# Mutating a nanobody against PqqA binding protein

The target, PqqA binding protein: MAQQDIYQLRRGWRLQWEAIQGCHVILYPEGMVKLSTTAGAILEQVDGRQSVADIIATLQRRYPGAETLTDDVVQFIEEARSNGWLTVKEVHCG

The starting nanobody (VHH): QVQLVESGGGLVQAGGSLRLSCAASGSNFGSNSMGWYRQAPGKERELVAAINSGGSTYYADSVKGRFTISRDNAKNTVYLQMNSLKPEDTAVYYCNFLEYRRHYIVVNKGGYWGKGTPVTVSS

Predicted structure:
Amino acid sequence: MAQQDIYQLRRGWRLQWEAIQGCHVILYPEGMVKLSTTAGAILEQVDGRQSVADIIATLQRRYPGAETLTDDVVQFIEEARSNGWLTVKEVHCG
Amino acid sequence: QVQLVESGGGLVQAGGSLRLSCAASGSNFGSNSMGWYRQAPGKERELVAAINSGGSTYYADSVKGRFTISRDNAKNTVYLQMNSLKPEDTAVYYCNFLEYRRHYIVVNKGGYWGKGTPVTVSS
Repeated sequence: MAQQDIYQLRRGWRLQWEAIQGCHVILYPEGMVKLSTTAGAILEQVDGRQSVADIIATLQRRYPGAETLTDDVVQFIEEARSNGWLTVKEVHCG
Repeated sequence: QVQLVESGGGLVQAGGSLRLSCAASGSNFGSNSMGWYRQAPGKERELVAAINSGGSTYYADSVKGRFTISRDNAKNTVYLQMNSLKPEDTAVYYCNFLEYRRHYIVVNKGGYWGKGTPVTVSS
């Protein structure tokens, strides 16, 4: 995936905070995906307007001590794309 | 075809312990993640513990420190050691395969489920 690509959550799927569980989840008709704190923070930034590069920059400003943040964002977005949880809105060819 | 058989449930007083077992038939047990779920009457089934193929574990906050998940790949078996049991742990307990990755766990509501093993914790 290119870091200039822009993603959005698959239509009909919802990101939700689960207070009892203390984590974000993705809700879909046949179940849910429980998310780590890191994955929840990433998906909060996925809005169909920010590129992957924008999301990395935003999270780096919020969490300046997070040394693996770039790798976590890239790896998680790729996994989420591969799983069909995200759809690409804008593709940028290199 | 994969079959999952839960066992080890029963009636126990609060503060007691039980050890649940889940025997899996079929291939690929050692390469898959496994989870224990529970369903109390009138409630949705919830994930209580999970273990991936590398041995990393997840626990719901309500059971953390009291429950321990483990696996024996040679026997195609996953276990749930339940200590310091409370009446709110009363439920039918189920095992199943699940997807467990560094940043997420997929919890499906549908698909195959065994009969489960009932656990009743009296006060």

The nanobody's CDR3 runs along the target's strand around M32 to K34, making backbone hydrogen bonds with E30, M32, K34 and S36. It also reaches a target helix carrying D72, F76, E79 and N83, while CDR2 meets the target's K34. Numbering is sequential along each chain, not an antibody scheme.

However plausible they look, all structures and binding effects here are predictions, not measurements. Each variant is compared with the working design, meaning the best one so far.

## Y to L at position 58

The binder's Y58, in CDR2, hydrogen bonds to the target's K34 and lies against it. Leucine is computed to be unfavorable here. L58 makes no lasting contact, and the binder's V107 also loses its packing with K34, though H103 gains a backbone hydrogen bond to S36. A purely aliphatic side chain probably offers too little to the lysine's charged tip.

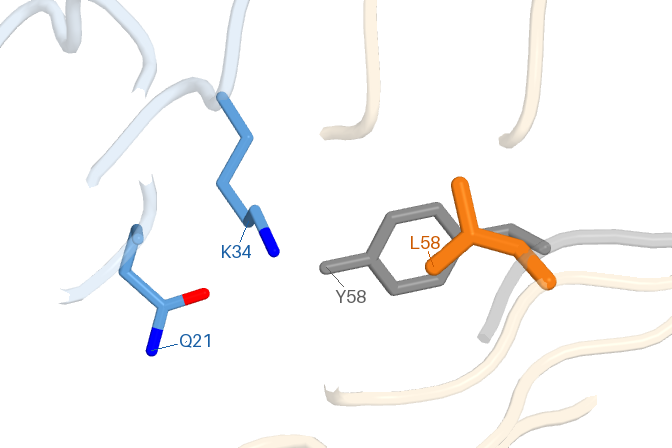
Y to L at position 58 near Q21 and K34, with the old side chain gray, the new one orange and target residues blue. In every panel, a dashed line is a polar contact in that particular model; some don't hold up in repeat predictions, and the text doesn't count them.

## H to Y at position 103

In CDR3, H103 hydrogen bonds to the target's S36 and D72 and touches T38. This mutation is computed to be favorable, and it enters the working design.

Y103 keeps hydrogen bonds to S36 and D72 and now rests against D72, Q75 and F76, while the binder's Y104 gives up its own F76 contact. The longer ring seems to cover more of the helix while still supplying a donor for the aspartate.

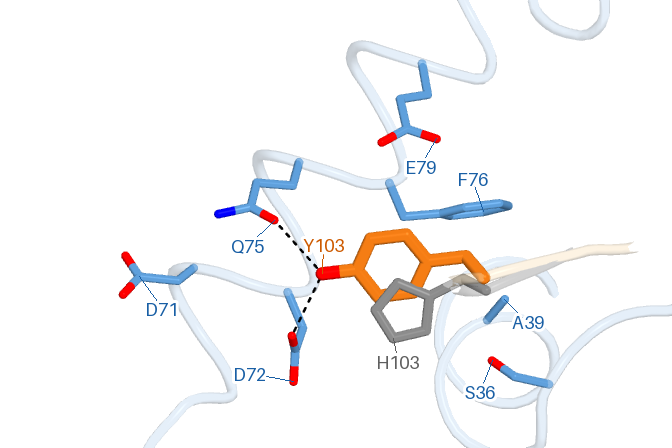
H to Y at position 103, with target S36, D72, Q75 and F76.

## I to L at position 105

The binder's I105 pairs with the target's K34 through the backbone alone. Despite the similar side chain, leucine is computed to be strongly unfavorable, and no reliable binding mode emerges. The contacts don't explain this, though isoleucine's beta branching may help keep this stretch extended.

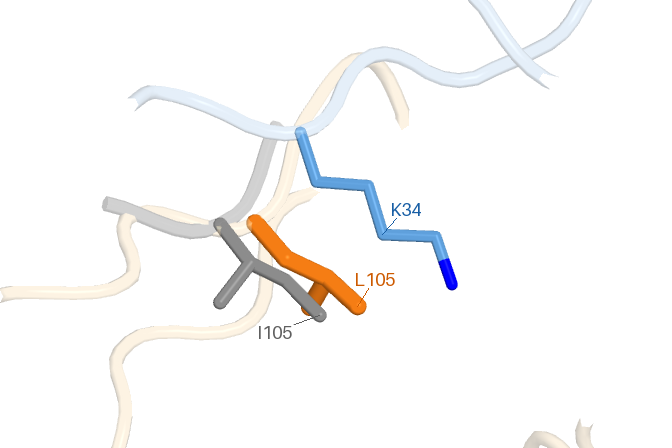
I to L at position 105, beside target K34.

## R to P at position 102

R102 in CDR3 forms a salt bridge with the target's D72. Proline here is computed to be very unfavorable. P102 only grazes S36, and the binder's V106 loses contact with the target's W85. A new salt bridge from the binder's R101 to E79 apparently cannot compensate. Both the lost charge and proline's rigid backbone could be responsible.

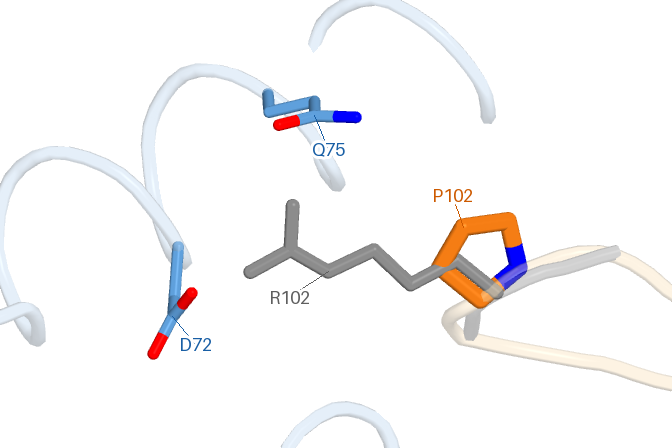
R to P at position 102, with target D72 and Q75.

## N to R at position 108

The binder's N108 hydrogen bonds to the target's Y28. With arginine, the computed effect is about neutral, and the working design keeps N108. R108 finds no consistent partner, and V106 again loses its W85 contact, which suggests that neither interaction is decisive.

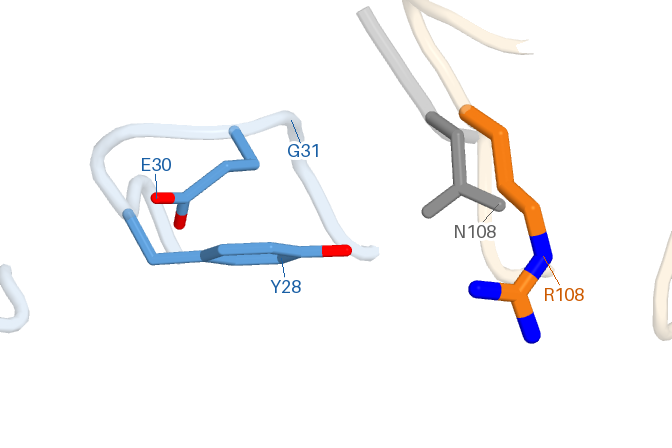
N to R at position 108, near target Y28, E30 and G31.

## Y to N at position 103

The binder's Y103 hydrogen bonds to S36 and D72 and lies against the target helix. Asparagine is computed to be highly unfavorable, leaving the placement of the nanobody uncertain. It can hydrogen bond, but is probably too small to cover Q75 and F76.

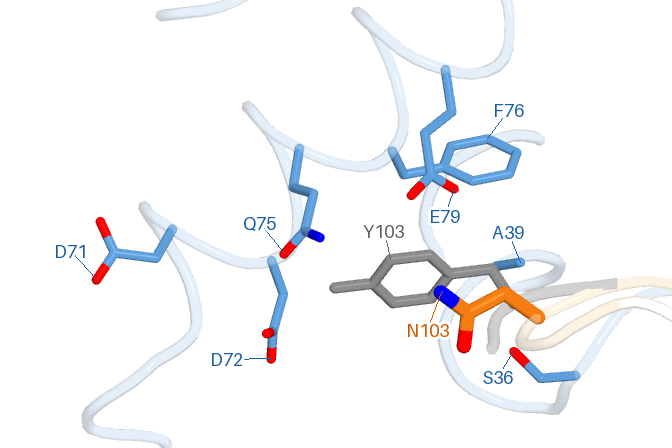
Y to N at position 103, with target S36, D72, Q75 and F76.

## Y to W at position 103

Tryptophan replaces the same tyrosine, whose side chain bonds to D72 and packs with D72, Q75 and F76. The larger ring is computed to be strongly unfavorable.

W103 keeps the backbone bonds to S36 and touches T38, D72 and F76. However, the D72 hydrogen bond and Q75 packing disappear, as does the V106 contact with W85. Aromatic bulk seems insufficient without a well-placed donor.

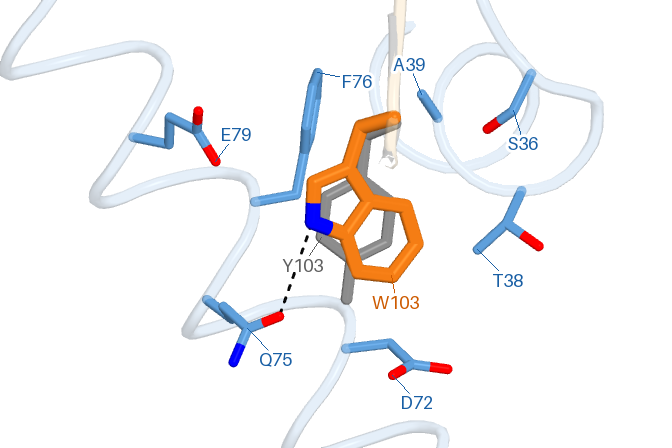
Y to W at position 103, with target S36, T38, D72 and F76.

## Y to Q at position 104

The binder's Y104 sits against the target's V33, E79 and W85 and hydrogen bonds to N83. Glutamine is computed to be very unfavorable, with no dependable model of the complex. A flexible amide likely cannot fill this partly hydrophobic space between strand and helix as a ring does.

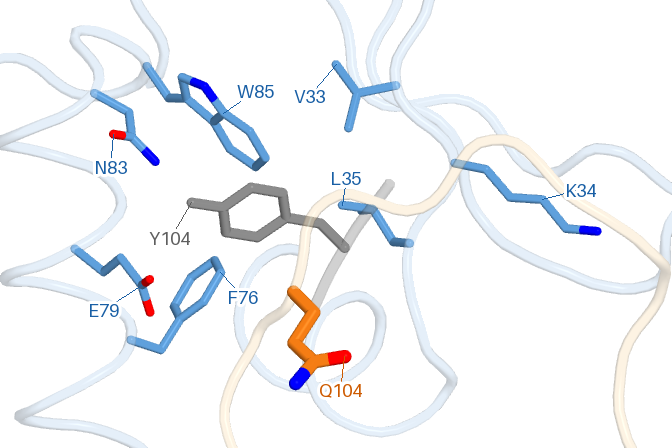
Y to Q at position 104, among target V33, E79, N83 and W85.

## I to T at position 105

Threonine replaces I105, the binder's backbone partner for K34. The mutation is computed to be heavily unfavorable, and the binding mode is unresolved. Threonine is beta-branched too, so branching alone is not enough. Taken with leucine, this hints that both shape and hydrophobic bulk matter, although the contacts don't show why.

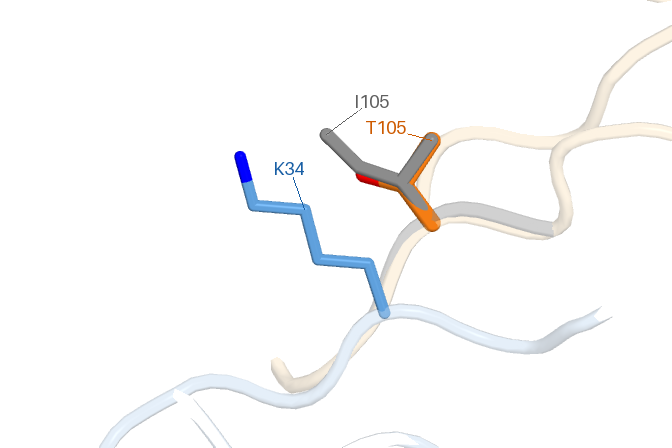
I to T at position 105, beside target K34.

## Y to N at position 58

In the current working design, Y58 hydrogen bonds to the target's Q21 and packs with K34. A switch to asparagine is computed to be strongly unfavorable, and yields no trustworthy arrangement. The short, neutral amide presumably gives up the ring's packing with little in return.

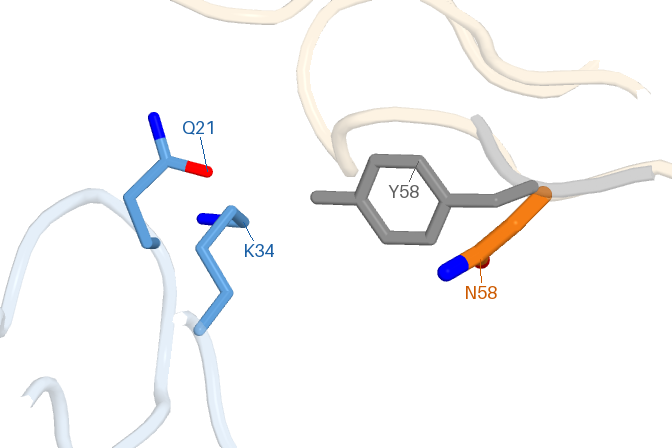
Y to N at position 58, overlaid on the earlier design's pose, with target Q21 and K34.

## Y to K at position 58

Lysine now replaces the tyrosine that contacts Q21 and K34. It is computed to be very unfavorable, and the nanobody has no clear placement. A positive charge next to the target's K34 would be expected to repel it.

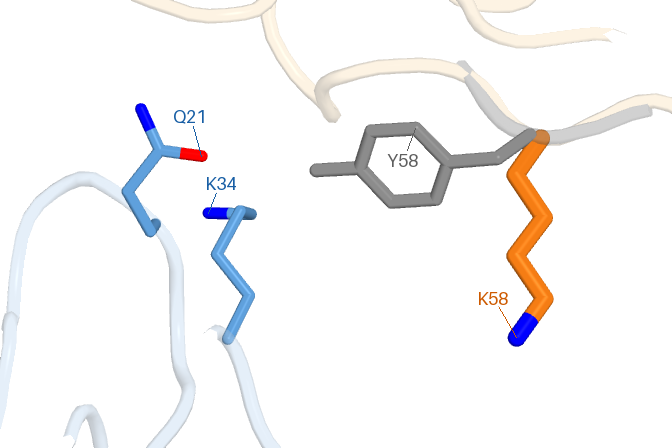
Y to K at position 58, overlaid on the earlier design's pose, with target Q21 and K34.

## Y to D at position 58

Aspartate takes the place of Y58, which bonds to Q21 and rests on K34. This mutation is computed to be strongly favorable, so the working design now carries D58 along with Y103.

D58 forms a salt bridge with K34, and the binder's framework residue L47 gains a backbone hydrogen bond to Q21. Asparagine is nearly the same size and fares poorly, so the negative charge is the likely source of the gain.

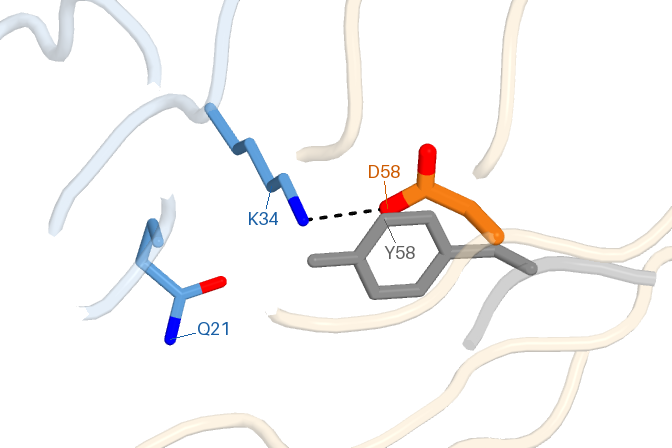
Y to D at position 58, with target Q21 and K34.

## D to Q at position 58

The binder's D58 pairs with the charge of the target's K34. Glutamine is computed to be highly unfavorable, giving no credible complex. It is longer and neutral, so it cannot preserve the salt bridge.

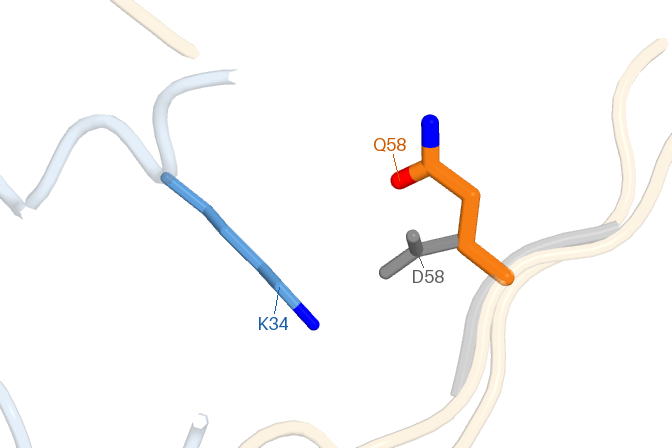
D to Q at position 58, overlaid on the earlier design's pose, beside target K34.

## Y to H at position 103

With D58 present, Y103 hydrogen bonds to S36, D72 and Q75 and packs with D72, Q75 and F76. Restoring the original histidine is computed to be strongly unfavorable, and the binding mode becomes uncertain. D58 therefore seems unable to stand in for the tyrosine's fit against the helix.

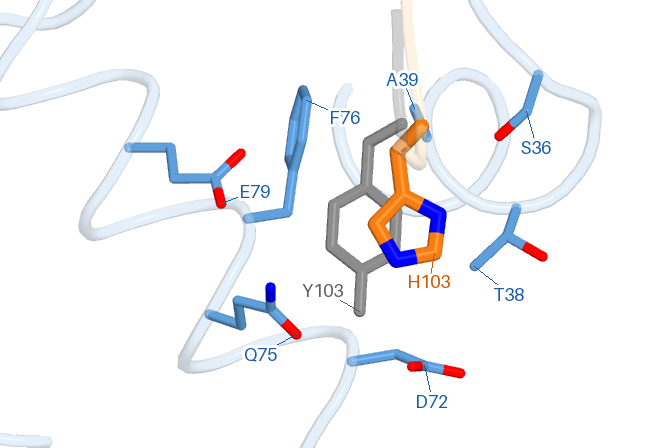
Y to H at position 103, with target S36, D72, Q75 and F76.

## Y to F at position 104

The binder's Y104 now packs with V33, F76, E79 and W85 and hydrogen bonds to both E79 and N83. Removing just its hydroxyl is computed to be very unfavorable, with no reliable placement on the target. Phenylalanine keeps the ring, so those hydrogen bonds probably matter a great deal.

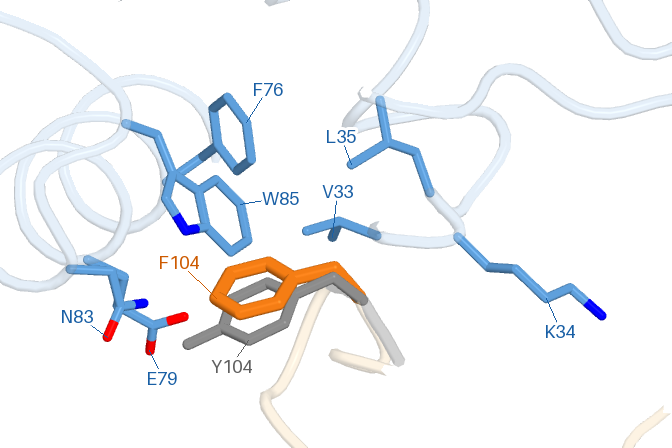
Y to F at position 104, among target V33, F76, E79, N83 and W85.

## Y to S at position 104

Serine replaces the same tyrosine, which spans V33, F76 and W85 to bond with E79 and N83. It is computed to be strongly unfavorable, and the complex is poorly defined. Serine has a hydroxyl, but likely lacks the reach and packing surface to use it here.

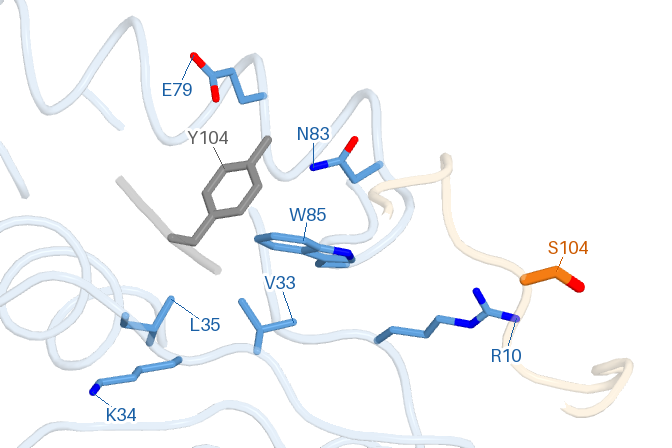
Y to S at position 104, overlaid on the earlier design's pose, with target V33, E79, N83 and W85.

## D to E at position 58

Glutamate replaces the aspartate that forms the salt bridge to K34. Although the charge is unchanged, the mutation is computed to be highly unfavorable, and no convincing binding mode results. The extra methylene may misplace the carboxylate or make it too mobile.

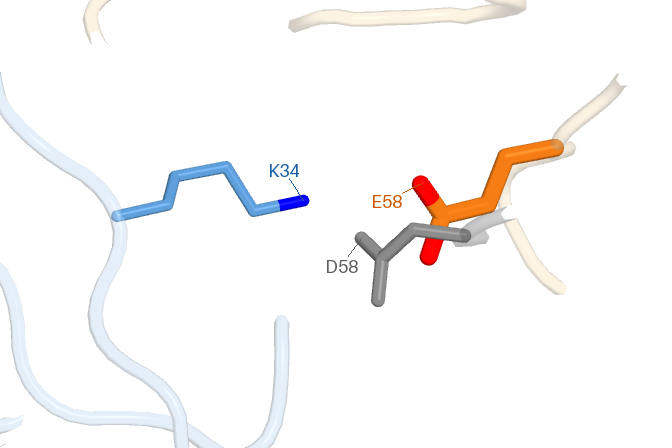
D to E at position 58, beside target K34.

## What this target wants from a binder

The best design overall: QVQLVESGGGLVQAGGSLRLSCAASGSNFGSNSMGWYRQAPGKERELVAAINSGGSTDYADSVKGRFTISRDNAKNTVYLQMNSLKPEDTAVYYCNFLEYRRYYIVVNKGGYWGKGTPVTVSS

It carries H to Y at position 103 and Y to D at position 58, and is computed to be far more favorable than the start.

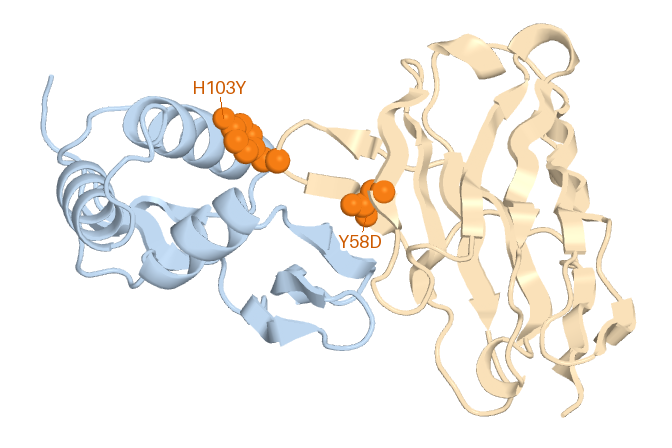
The whole final complex, with the target pale blue, the binder pale orange and the side chains that differ from the start as orange spheres.

The predictions favor an extended CDR3 whose backbone pairs with the target's E30, M32, K34 and S36. Within it, they favor isoleucine at binder position 105 over leucine or threonine, and arginine over proline at 102, opposite the target's D72. Position 108 appears more tolerant, though only arginine is tried.

Against the helix, the predictions favor tyrosines at binder positions 103 and 104, each combining ring packing with hydrogen bonds. Y103 engages D72, Q75 and F76, while Y104 covers V33, F76 and W85 and bonds to E79 and N83. Small polar residues and the other rings tried are best avoided at both.

At binder position 58, the predictions favor a short, negatively charged side chain facing the target's K34. Aspartate fits that description, while leucine, the neutral amides, lysine and even the longer glutamate are the ones to avoid.